# Nanobody variants against a nucleoside 2-deoxyribosyltransferase

Our target is nucleoside 2-deoxyribosyltransferase from Actinomycetota.

Target sequence: MARPTPQRRRRHDPREGMEPMTTRTSRPRAYVAGPLFDEGERWFIEKVDALVAAAGFDTFLPHRDNPPKDEFNVRQIFENDKRGIDECDVVVANLNGITTDDGTAWELGYAYATGKYLIGLHTDWRMRFQHEVVNLMLECSLHRMVRSLEELQVALAEWTAKRPG

Starting nanobody, numbered sequentially along the chain: EVQLVESGGGVVQPGGSLRLSCAASGFTVSDFFMYWYRQAAGIERELIASILPSGRILYVDSVKGRFTISRDNSENTMYLQMNSLRAEDTGLYYCAALDWYSDDPLKIYWGQGTLVTVSS

The predicted pose of the binder on its target:
């Protein structure tokens, strides 16, 4: 646990207590996945995260919700991300790039195996006109593939409308 | 500086109507993802309606057919027309905007809220 365990307040909320919030009883949770290696990738996924949050989800965003990676905390980051997936209802994954980021692909595979709802976001024009946009194992595991942020908002709203309870 | 100011809340009888306004400054309402939320006492905020930059409109099922979201670009204002109001619609209503073009990657702007009370 590199950072404080009570989800160290993604922002100040006077009602926030020290006990973990049970997001499955009040707000749905989304795991926001994607490559984080350069400034453009981090910028983009932070915008995706904001859109998912505005759609009514509590979000897990790995580079926000983990300590900075160093040579000593790799296992901790892995376990925190895995817990983020375990606790979510929906995964929203940035699939842009010539190939899908391998960490993102693993997270989708894990989320698929654990019964999560999977939305792939593909806005990359480099492969817009090709026969195979994303590797078949990833593409066939998705519940939705969306090609714009507006389509992402629609997909999230449609999932929310079908949610029991 | 981006600001959102809600108005139009009040006390109304069941079956009545109210029109909420969200006056925006510092940005153009048609450029942003725009939202209405409500918060009943003891419950987390819930998204109830959205209008996207394209003009696409989304509602949650509990308000569909009773509430109408719209925007007026000349007044830079978003509206929520609430008809056939019910006791369960009571709450604090917020407008929100997502700044897609900001250099700040996590900028969701919130208004202060306007109170709607539906009581007999």
């Amino acid at each position: 646990m590199a950072r404080p365990t009570p989800q160290r307040r993604r922002r100040h909320d006077p009602r926030e207590g020290m006990e973990p919030m049970t997001t499955r009883t009040s707000r749905p949770r989304a795991y926001v996945a994607g490559p984080l290696f350069d400034e453009g990738e981090r910028w983009f996924i932070e915008k995706v995260d904001a859109l998912v949050a505005a759609a009514g989800f509590d979000t897990f965003l790995p580079h926000r919700d983990n300590p900075p990676k160093d040579e000593f905390n790799v296992r901790q980051i892995f376990e925190n991300d895995k817990r983020g997936i375990d606790e979510c209802d929906v995964v929203v994954a940035n699939l842009n790039g010539i190939t899908t980021d391998d960490g993102t692909a693993w997270e989708l595979g894990y989320a698929y195996a654990t019964g999560k709802y999977l939305i792939g976001l593909h806005t990359d024009w480099r492969m817009r006109f090709q026969h195979e946009v994303v590797n078949l194992m990833l593409e066939c595991s998705l519940h939705r593939m969306v090609r714009s942020l507006e389509e992402l908002q629609v997909a999230l709203a449609e999932w929310t409308a079908k949610r029991p309870g | 500086e981006v600001q959102l100011v809600e108005s139009g809340g009040g006390v109304v009888q069941p079956g009545g109507s109210l029109r909420l306004s969200c006056a925006a400054s510092g940005f153009t309402v048609s450029d942003f993802f725009m939202y209405w939320y409500r918060q009943a006492a003891g419950i987390e905020r819930e998204l109830i309606a959205s209008i996207l930059p394209s003009g696409r409109i989304l509602y949650v099922d509990s308000v569909k057919g009773r509430f109408t979201i719209s925007r007026d670009n000349s007044e830079n204002t978003m509206y929520l027309q609430m008809n056939s109001l019910r006791a369960e619609d009571t709450g604090l209503y917020y407008c929100a905007a997502l700044d897609w073009y900001s250099d700040d990657p996590l900028k969701i702007y919130w208004g202060q809220g306007t109170l709607v009370t539906v009581s007999s």

Every structure we discuss, and every gain, loss or lack of change, is computed rather than measured.

## Variant 1

We begin with Ile108→Trp in CDR3, which is predicted to weaken binding. The isoleucine rests against the target's Ala54, whereas with tryptophan the nanobody cannot be placed reliably. Perhaps the ring is too large to sit against this helix. The starting design remains the current lead.

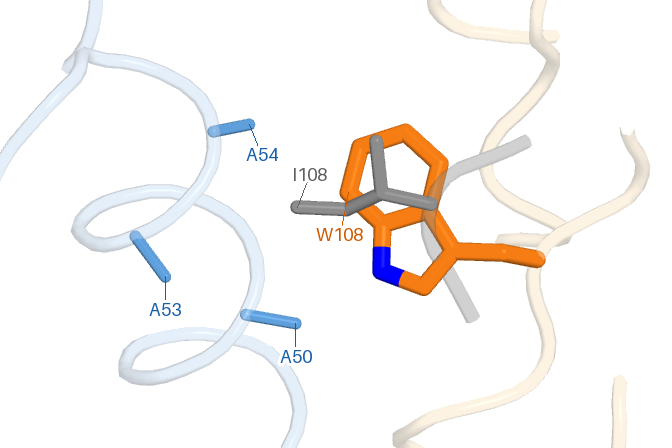
Ile108→Trp beside target Ala50, Ala53 and Ala54, with the old side chain gray, the new one orange and target residues blue. Each close-up shows one of several predicted models, with close polar atoms joined by dashes; the description keeps to bonds found in a majority of the models.

## Variant 2

Nearby, Leu106→Pro is predicted to boost binding. Leucine touches only the target's Glu46, while proline also reaches Lys47 and Ala50. Elsewhere, binder Trp100 meets target Leu51, binder Ile108 meets Ala53, and binder Tyr37 hydrogen-bonds to the Gly56 backbone. Proline's rigidity may settle CDR3 against the helix. This becomes the current lead.

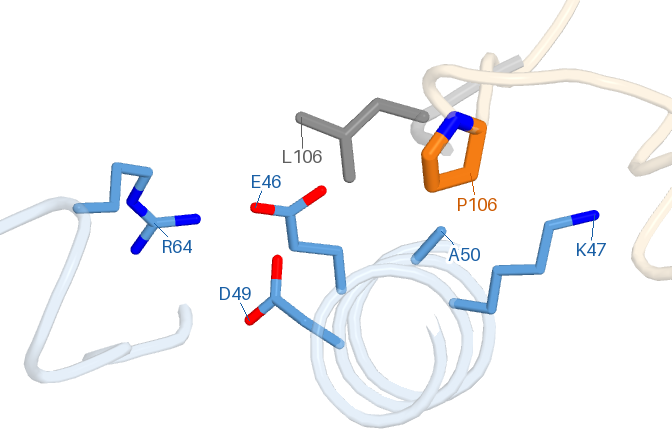
Leu106→Pro with target Glu46, Lys47, Asp49, Ala50 and Arg64.

## Variant 3

Ser102→Thr, also in CDR3, is predicted to be neutral. Either residue only grazes the target's Lys47, so the extra methyl group presumably has little to do. We keep serine.

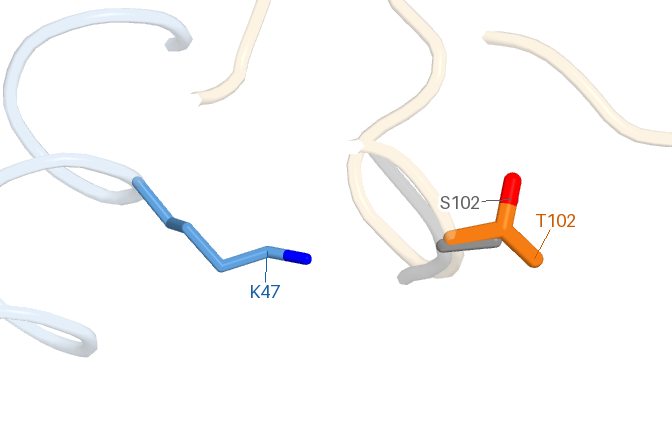
Ser102→Thr beside target Lys47.

## Variant 4

Now take Ser50→Arg in CDR2, which is predicted to be severely damaging. Serine lies just within reach of the target's Gln153, and arginine leaves no dependable model of the complex. A long, charged side chain probably lacks room here.

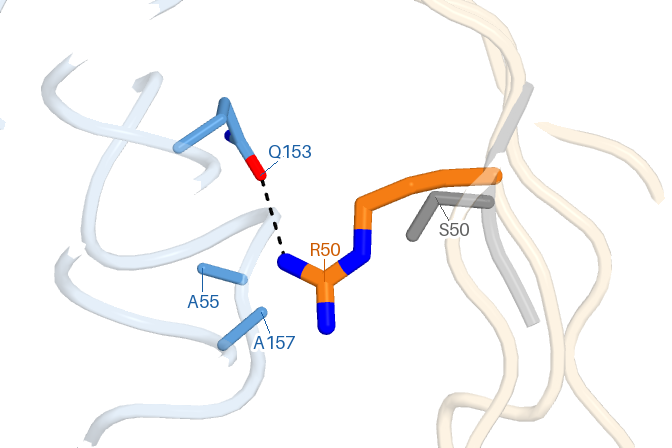
Ser50→Arg with target Ala55, Gln153 and Ala157.

## Variant 5

Together, Ser50→Leu/Tyr101→Ser are predicted to diminish binding greatly. In the current lead, Ser50 skims target Gln153, while Tyr101 in CDR3 touches target Leu149 and makes a backbone hydrogen bond with Lys47. The variant's placement is uncertain. Crowding at 50 or loss of the ring at 101 could be responsible, and we cannot separate them.

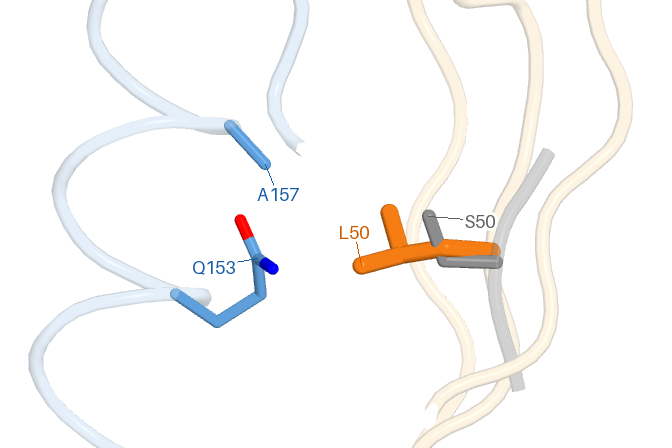
Ser50→Leu with target Gln153 and Ala157.

## Variant 6

In CDR1, Phe33→Ile is predicted to be highly deleterious. Phenylalanine lies against the target's Leu51 and Glu150, bridging two helices, and with isoleucine no convincing complex emerges. Both are hydrophobic, so the ring's reach and flat shape seem to matter.

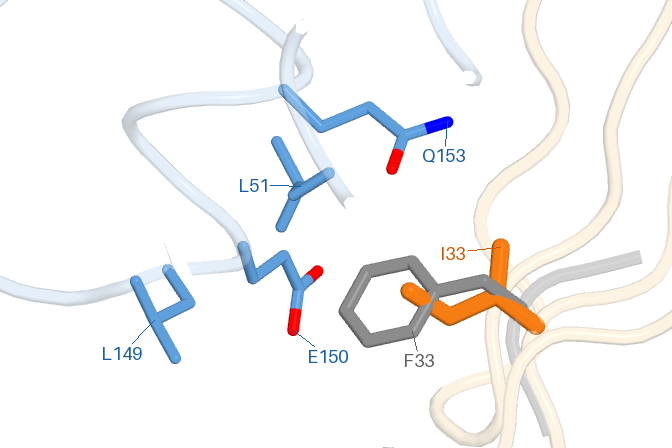
Phe33→Ile among target Leu51, Leu149, Glu150 and Gln153.

## Variant 7

Pro53→Tyr in CDR2 is predicted to diminish binding. Proline hardly reaches the target's Glu150, whereas tyrosine leans on it and adds a backbone hydrogen bond. But binder Tyr37 loses its bond to the target's Gly56 backbone. Notice that more local contact need not improve the whole interface.

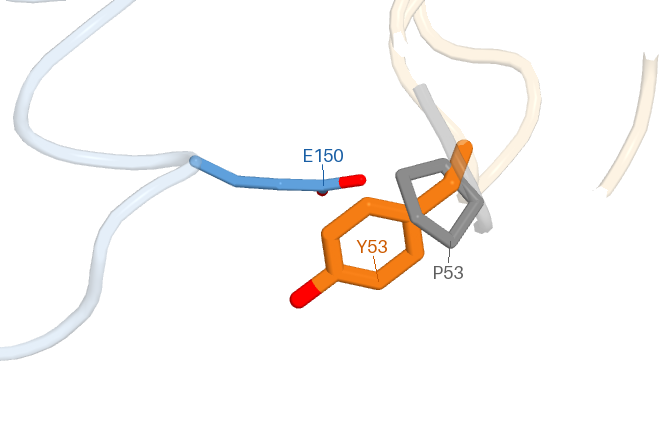
Pro53→Tyr beside target Glu150.

## Variant 8

One residue along, Ser54→Lys is predicted to weaken binding sharply. Serine hydrogen-bonds to the target's Glu150 through both backbone and side chain. You might expect lysine to offer a salt bridge, but no reliable arrangement appears. The short hydroxyl's geometry probably counts for more than opposite charge.

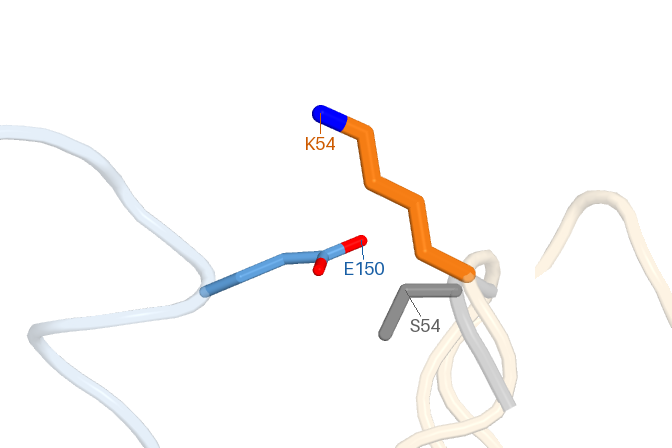
Ser54→Lys beside target Glu150.

## Variant 9

Back in CDR3, Asp103→Gln is predicted to be tolerated, with no clear gain. Its backbone hydrogen bond moves from target Lys47 to Trp43. Binder Pro53 gains contact with target Glu150, while binder Trp100 loses Leu51. These exchanges may cancel, and we keep aspartate.

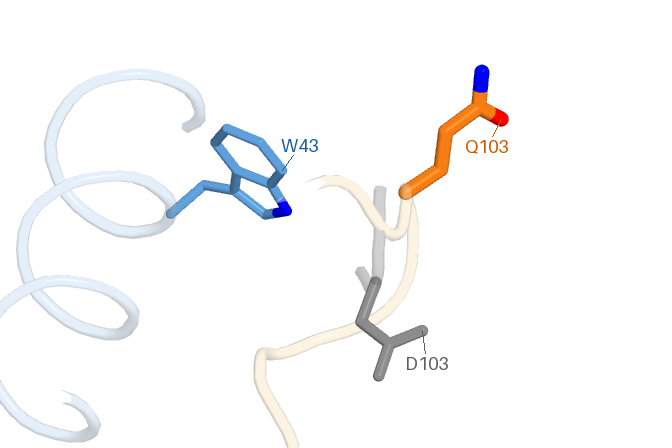
Asp103→Gln near target Trp43, with the old binder laid onto the new pose.

## Variant 10

The pair Pro106→Gln/Ile108→Leu is predicted to be advantageous. Glutamine gives up proline's contacts with target Glu46, Lys47 and Ala50, and leucine keeps Ala54 but loses Ala53. Elsewhere, binder Phe33 and Pro53 gain contact with target Gln153 and Glu150, respectively, and binder Asp99 makes a backbone hydrogen bond with Lys47. Binder Glu44 also escapes the like charge of target Asp58.

These gains may outweigh the losses, which include binder Tyr37's bond to Gly56 and binder Leu58's contact with Ala157. We cannot credit either mutation alone, and both enter the current lead.

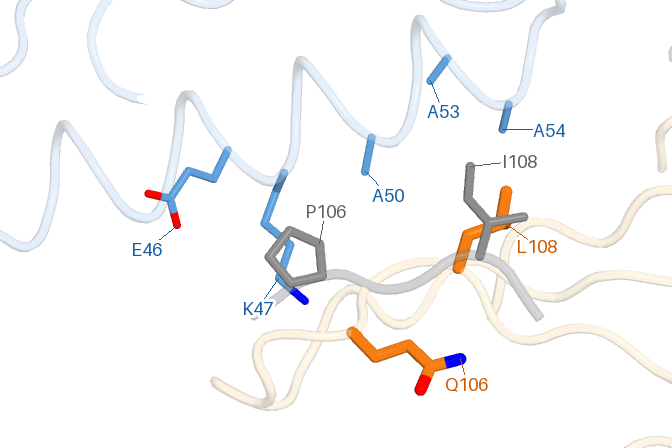
Pro106→Gln/Ile108→Leu with target Glu46, Lys47, Ala50, Ala53 and Ala54.

## Variant 11

Trp100→Leu in CDR3 is predicted to strengthen binding. Leucine retains the contacts with target Lys47 and Leu149, including the backbone hydrogen bond to Lys47, and trades Phe44 for Leu51. The nanobody shifts, and its Asp99 loses the bond to Lys47. A smaller hydrophobic side chain may fit better between the helices. We carry this mutation forward.

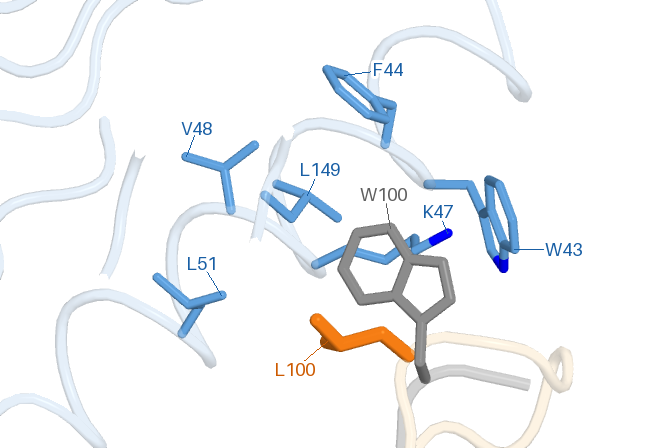
Trp100→Leu among target Trp43, Phe44, Lys47, Val48, Leu51 and Leu149.

## Variant 12

Arg56→Trp in CDR2 is predicted to be strongly deleterious. Both side chains touch the target's Val154, so that contact does not explain the result. The nanobody does move, perhaps because a rigid ring is harder to accommodate than flexible arginine.

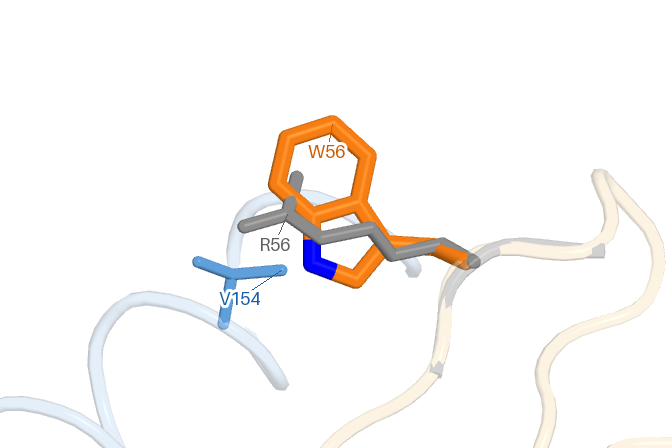
Arg56→Trp near target Val154, with the old binder laid onto the new pose.

## Variant 13

With Pro53→Asn, binding is predicted to weaken. Proline now rests against the target's Glu150, which asparagine only brushes. Binder Ser50 loses the hydrogen bond it makes to target Gln153 in the current lead, and a new bond from binder Tyr37 to the target's Ala53 backbone apparently does not compensate.

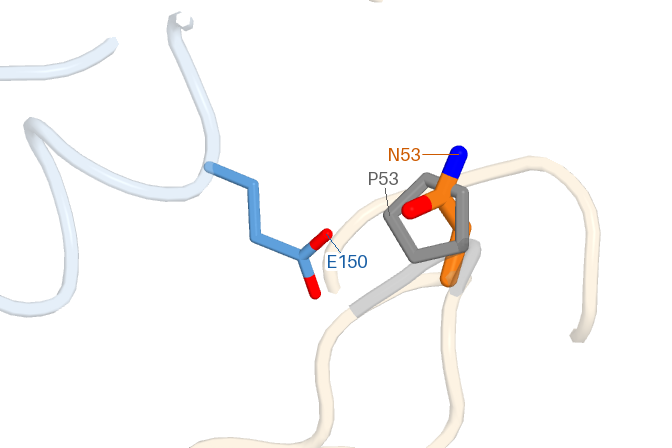
Pro53→Asn beside target Glu150.

## Variant 14

At the same position, Pro53→Leu is predicted to be damaging. A backbone hydrogen bond replaces the packing against target Glu150, and the nanobody repositions. Its Tyr37 bonds to the target's Ala53 backbone and its Leu98 reaches Ala54, but its Phe33 loses Leu149 and its Ser50 loses the bond to Gln153. Since tyrosine, asparagine and leucine all fall short, proline may be holding CDR2 in shape.

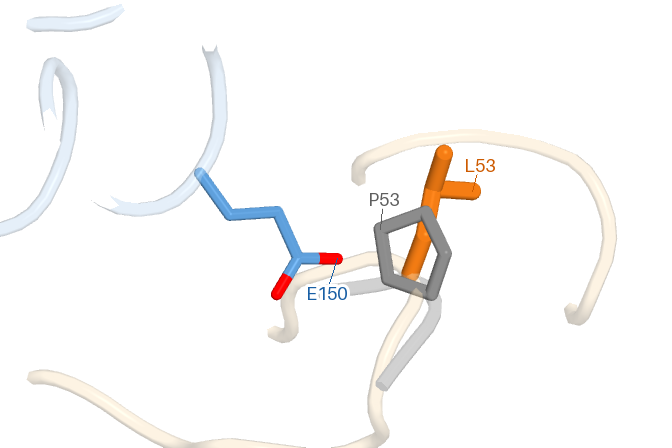
Pro53→Leu beside target Glu150.

## Variant 15

Phe33→Leu/Ser102→Phe is predicted to diminish binding markedly. Phe33 touches target Leu51, Leu149, Glu150 and Gln153, while leucine keeps only Leu51. Position 102 goes from grazing target Trp43 to having no consistent partner. The nanobody shifts, and its Tyr35 and Ser50 lose their hydrogen bonds to Gln153. Variant 6 makes us suspect the missing ring at 33, though this pair cannot isolate it.

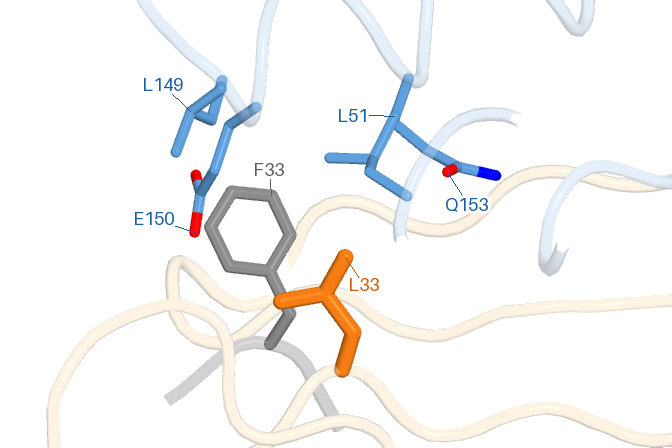
Phe33→Leu among target Leu51, Leu149, Glu150 and Gln153.

## Variant 16

Lys107→Arg in CDR3 is predicted to be neutral. Lysine lies along the target's Lys47 and Ala50, whereas arginine finds no lasting contact, and binder Leu100 loses target Leu51. Those contacts may contribute little, or be offset in ways we cannot see. The current lead stands.

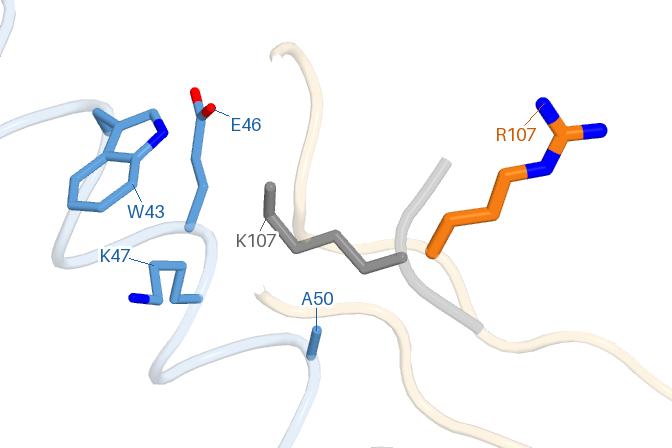
Lys107→Arg with target Trp43, Glu46, Lys47 and Ala50.

## Variant 17

Phe33→Ile, now on the current lead with its altered CDR3, is predicted to weaken binding greatly. Isoleucine scarcely reaches target Leu51 and loses Leu149, Glu150 and Gln153. The nanobody moves, breaking the bonds from its Tyr35 and Ser50 to Gln153. Binder Arg56 gains a salt bridge with target Glu158, and binder Asp103 and Pro105 engage Trp43, but these seem poor substitutes for the ring.

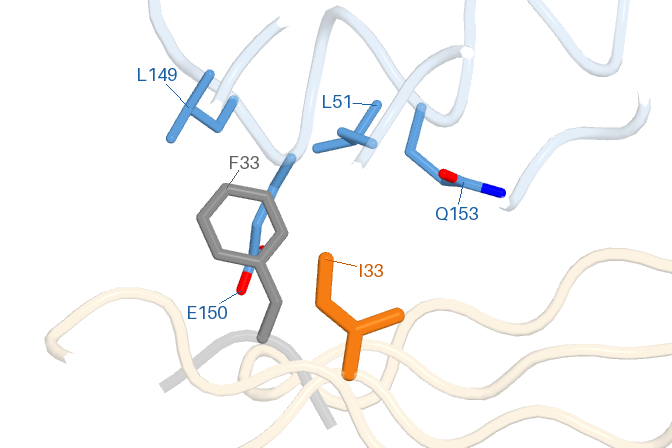
Phe33→Ile among target Leu51, Leu149, Glu150 and Gln153.

## Variant 18

In CDR2, Leu52→Arg is predicted to be severely deleterious. Leucine sits against the target's Glu150 and Gln153, and arginine leaves the binding arrangement unresolved. Polar residues have nonpolar stems, and these may suit a compact hydrophobic neighbour better than a long, charged one.

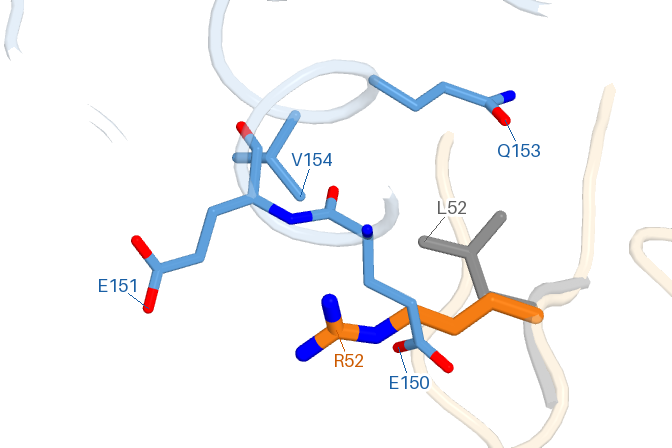
Leu52→Arg with target Glu150, Glu151, Gln153 and Val154, the variant laid onto the earlier design's pose.

## What this target wants

Our best design is variant 11, which carries Trp100→Leu/Leu106→Gln/Ile108→Leu relative to the start. Together these mutations are predicted to strengthen binding greatly, and the interface is modelled with confidence.

Final sequence: EVQLVESGGGVVQPGGSLRLSCAASGFTVSDFFMYWYRQAAGIERELIASILPSGRILYVDSVKGRFTISRDNSENTMYLQMNSLRAEDTGLYYCAALDLYSDDPQKLYWGQGTLVTVSS

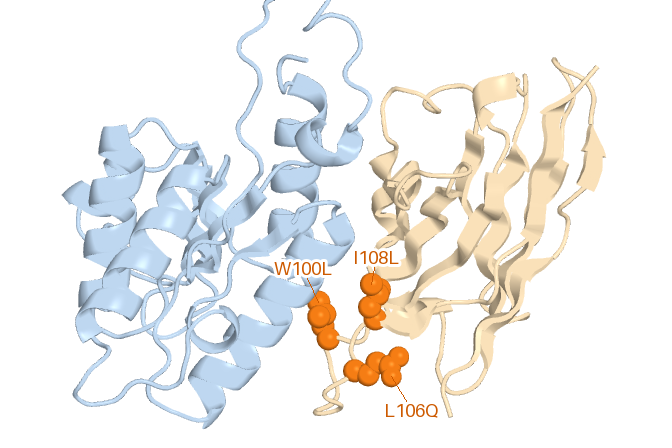
The whole final complex, with the target pale blue, the binder pale orange and side chains that differ from the start as orange spheres.

The predictions favor a binder that spans two target helices, with an aromatic Phe33 reaching from Leu51 to Leu149, Glu150 and Gln153. Around that ring they favor precise hydrogen bonds: binder Tyr35 and a small Ser50 to target Gln153, and a small Ser54 to Glu150. CDR2 does best with hydrophobic Leu52, rigid Pro53 and flexible Arg56. In the framework, Tyr37 bonds to the target's Ala54 backbone and Glu44 pairs with target Arg27, though neither is varied here.

CDR3 offers more freedom. The predictions favor medium-sized hydrophobic side chains at 100, against target Leu51 and Leu149, and at 108, against Ala54, and they tolerate modest changes at 102, 103 and 107. They disfavor losing the ring at 33, replacing Pro53, putting long positive side chains at 50, 52 or 54, and placing tryptophan at 56 or 108.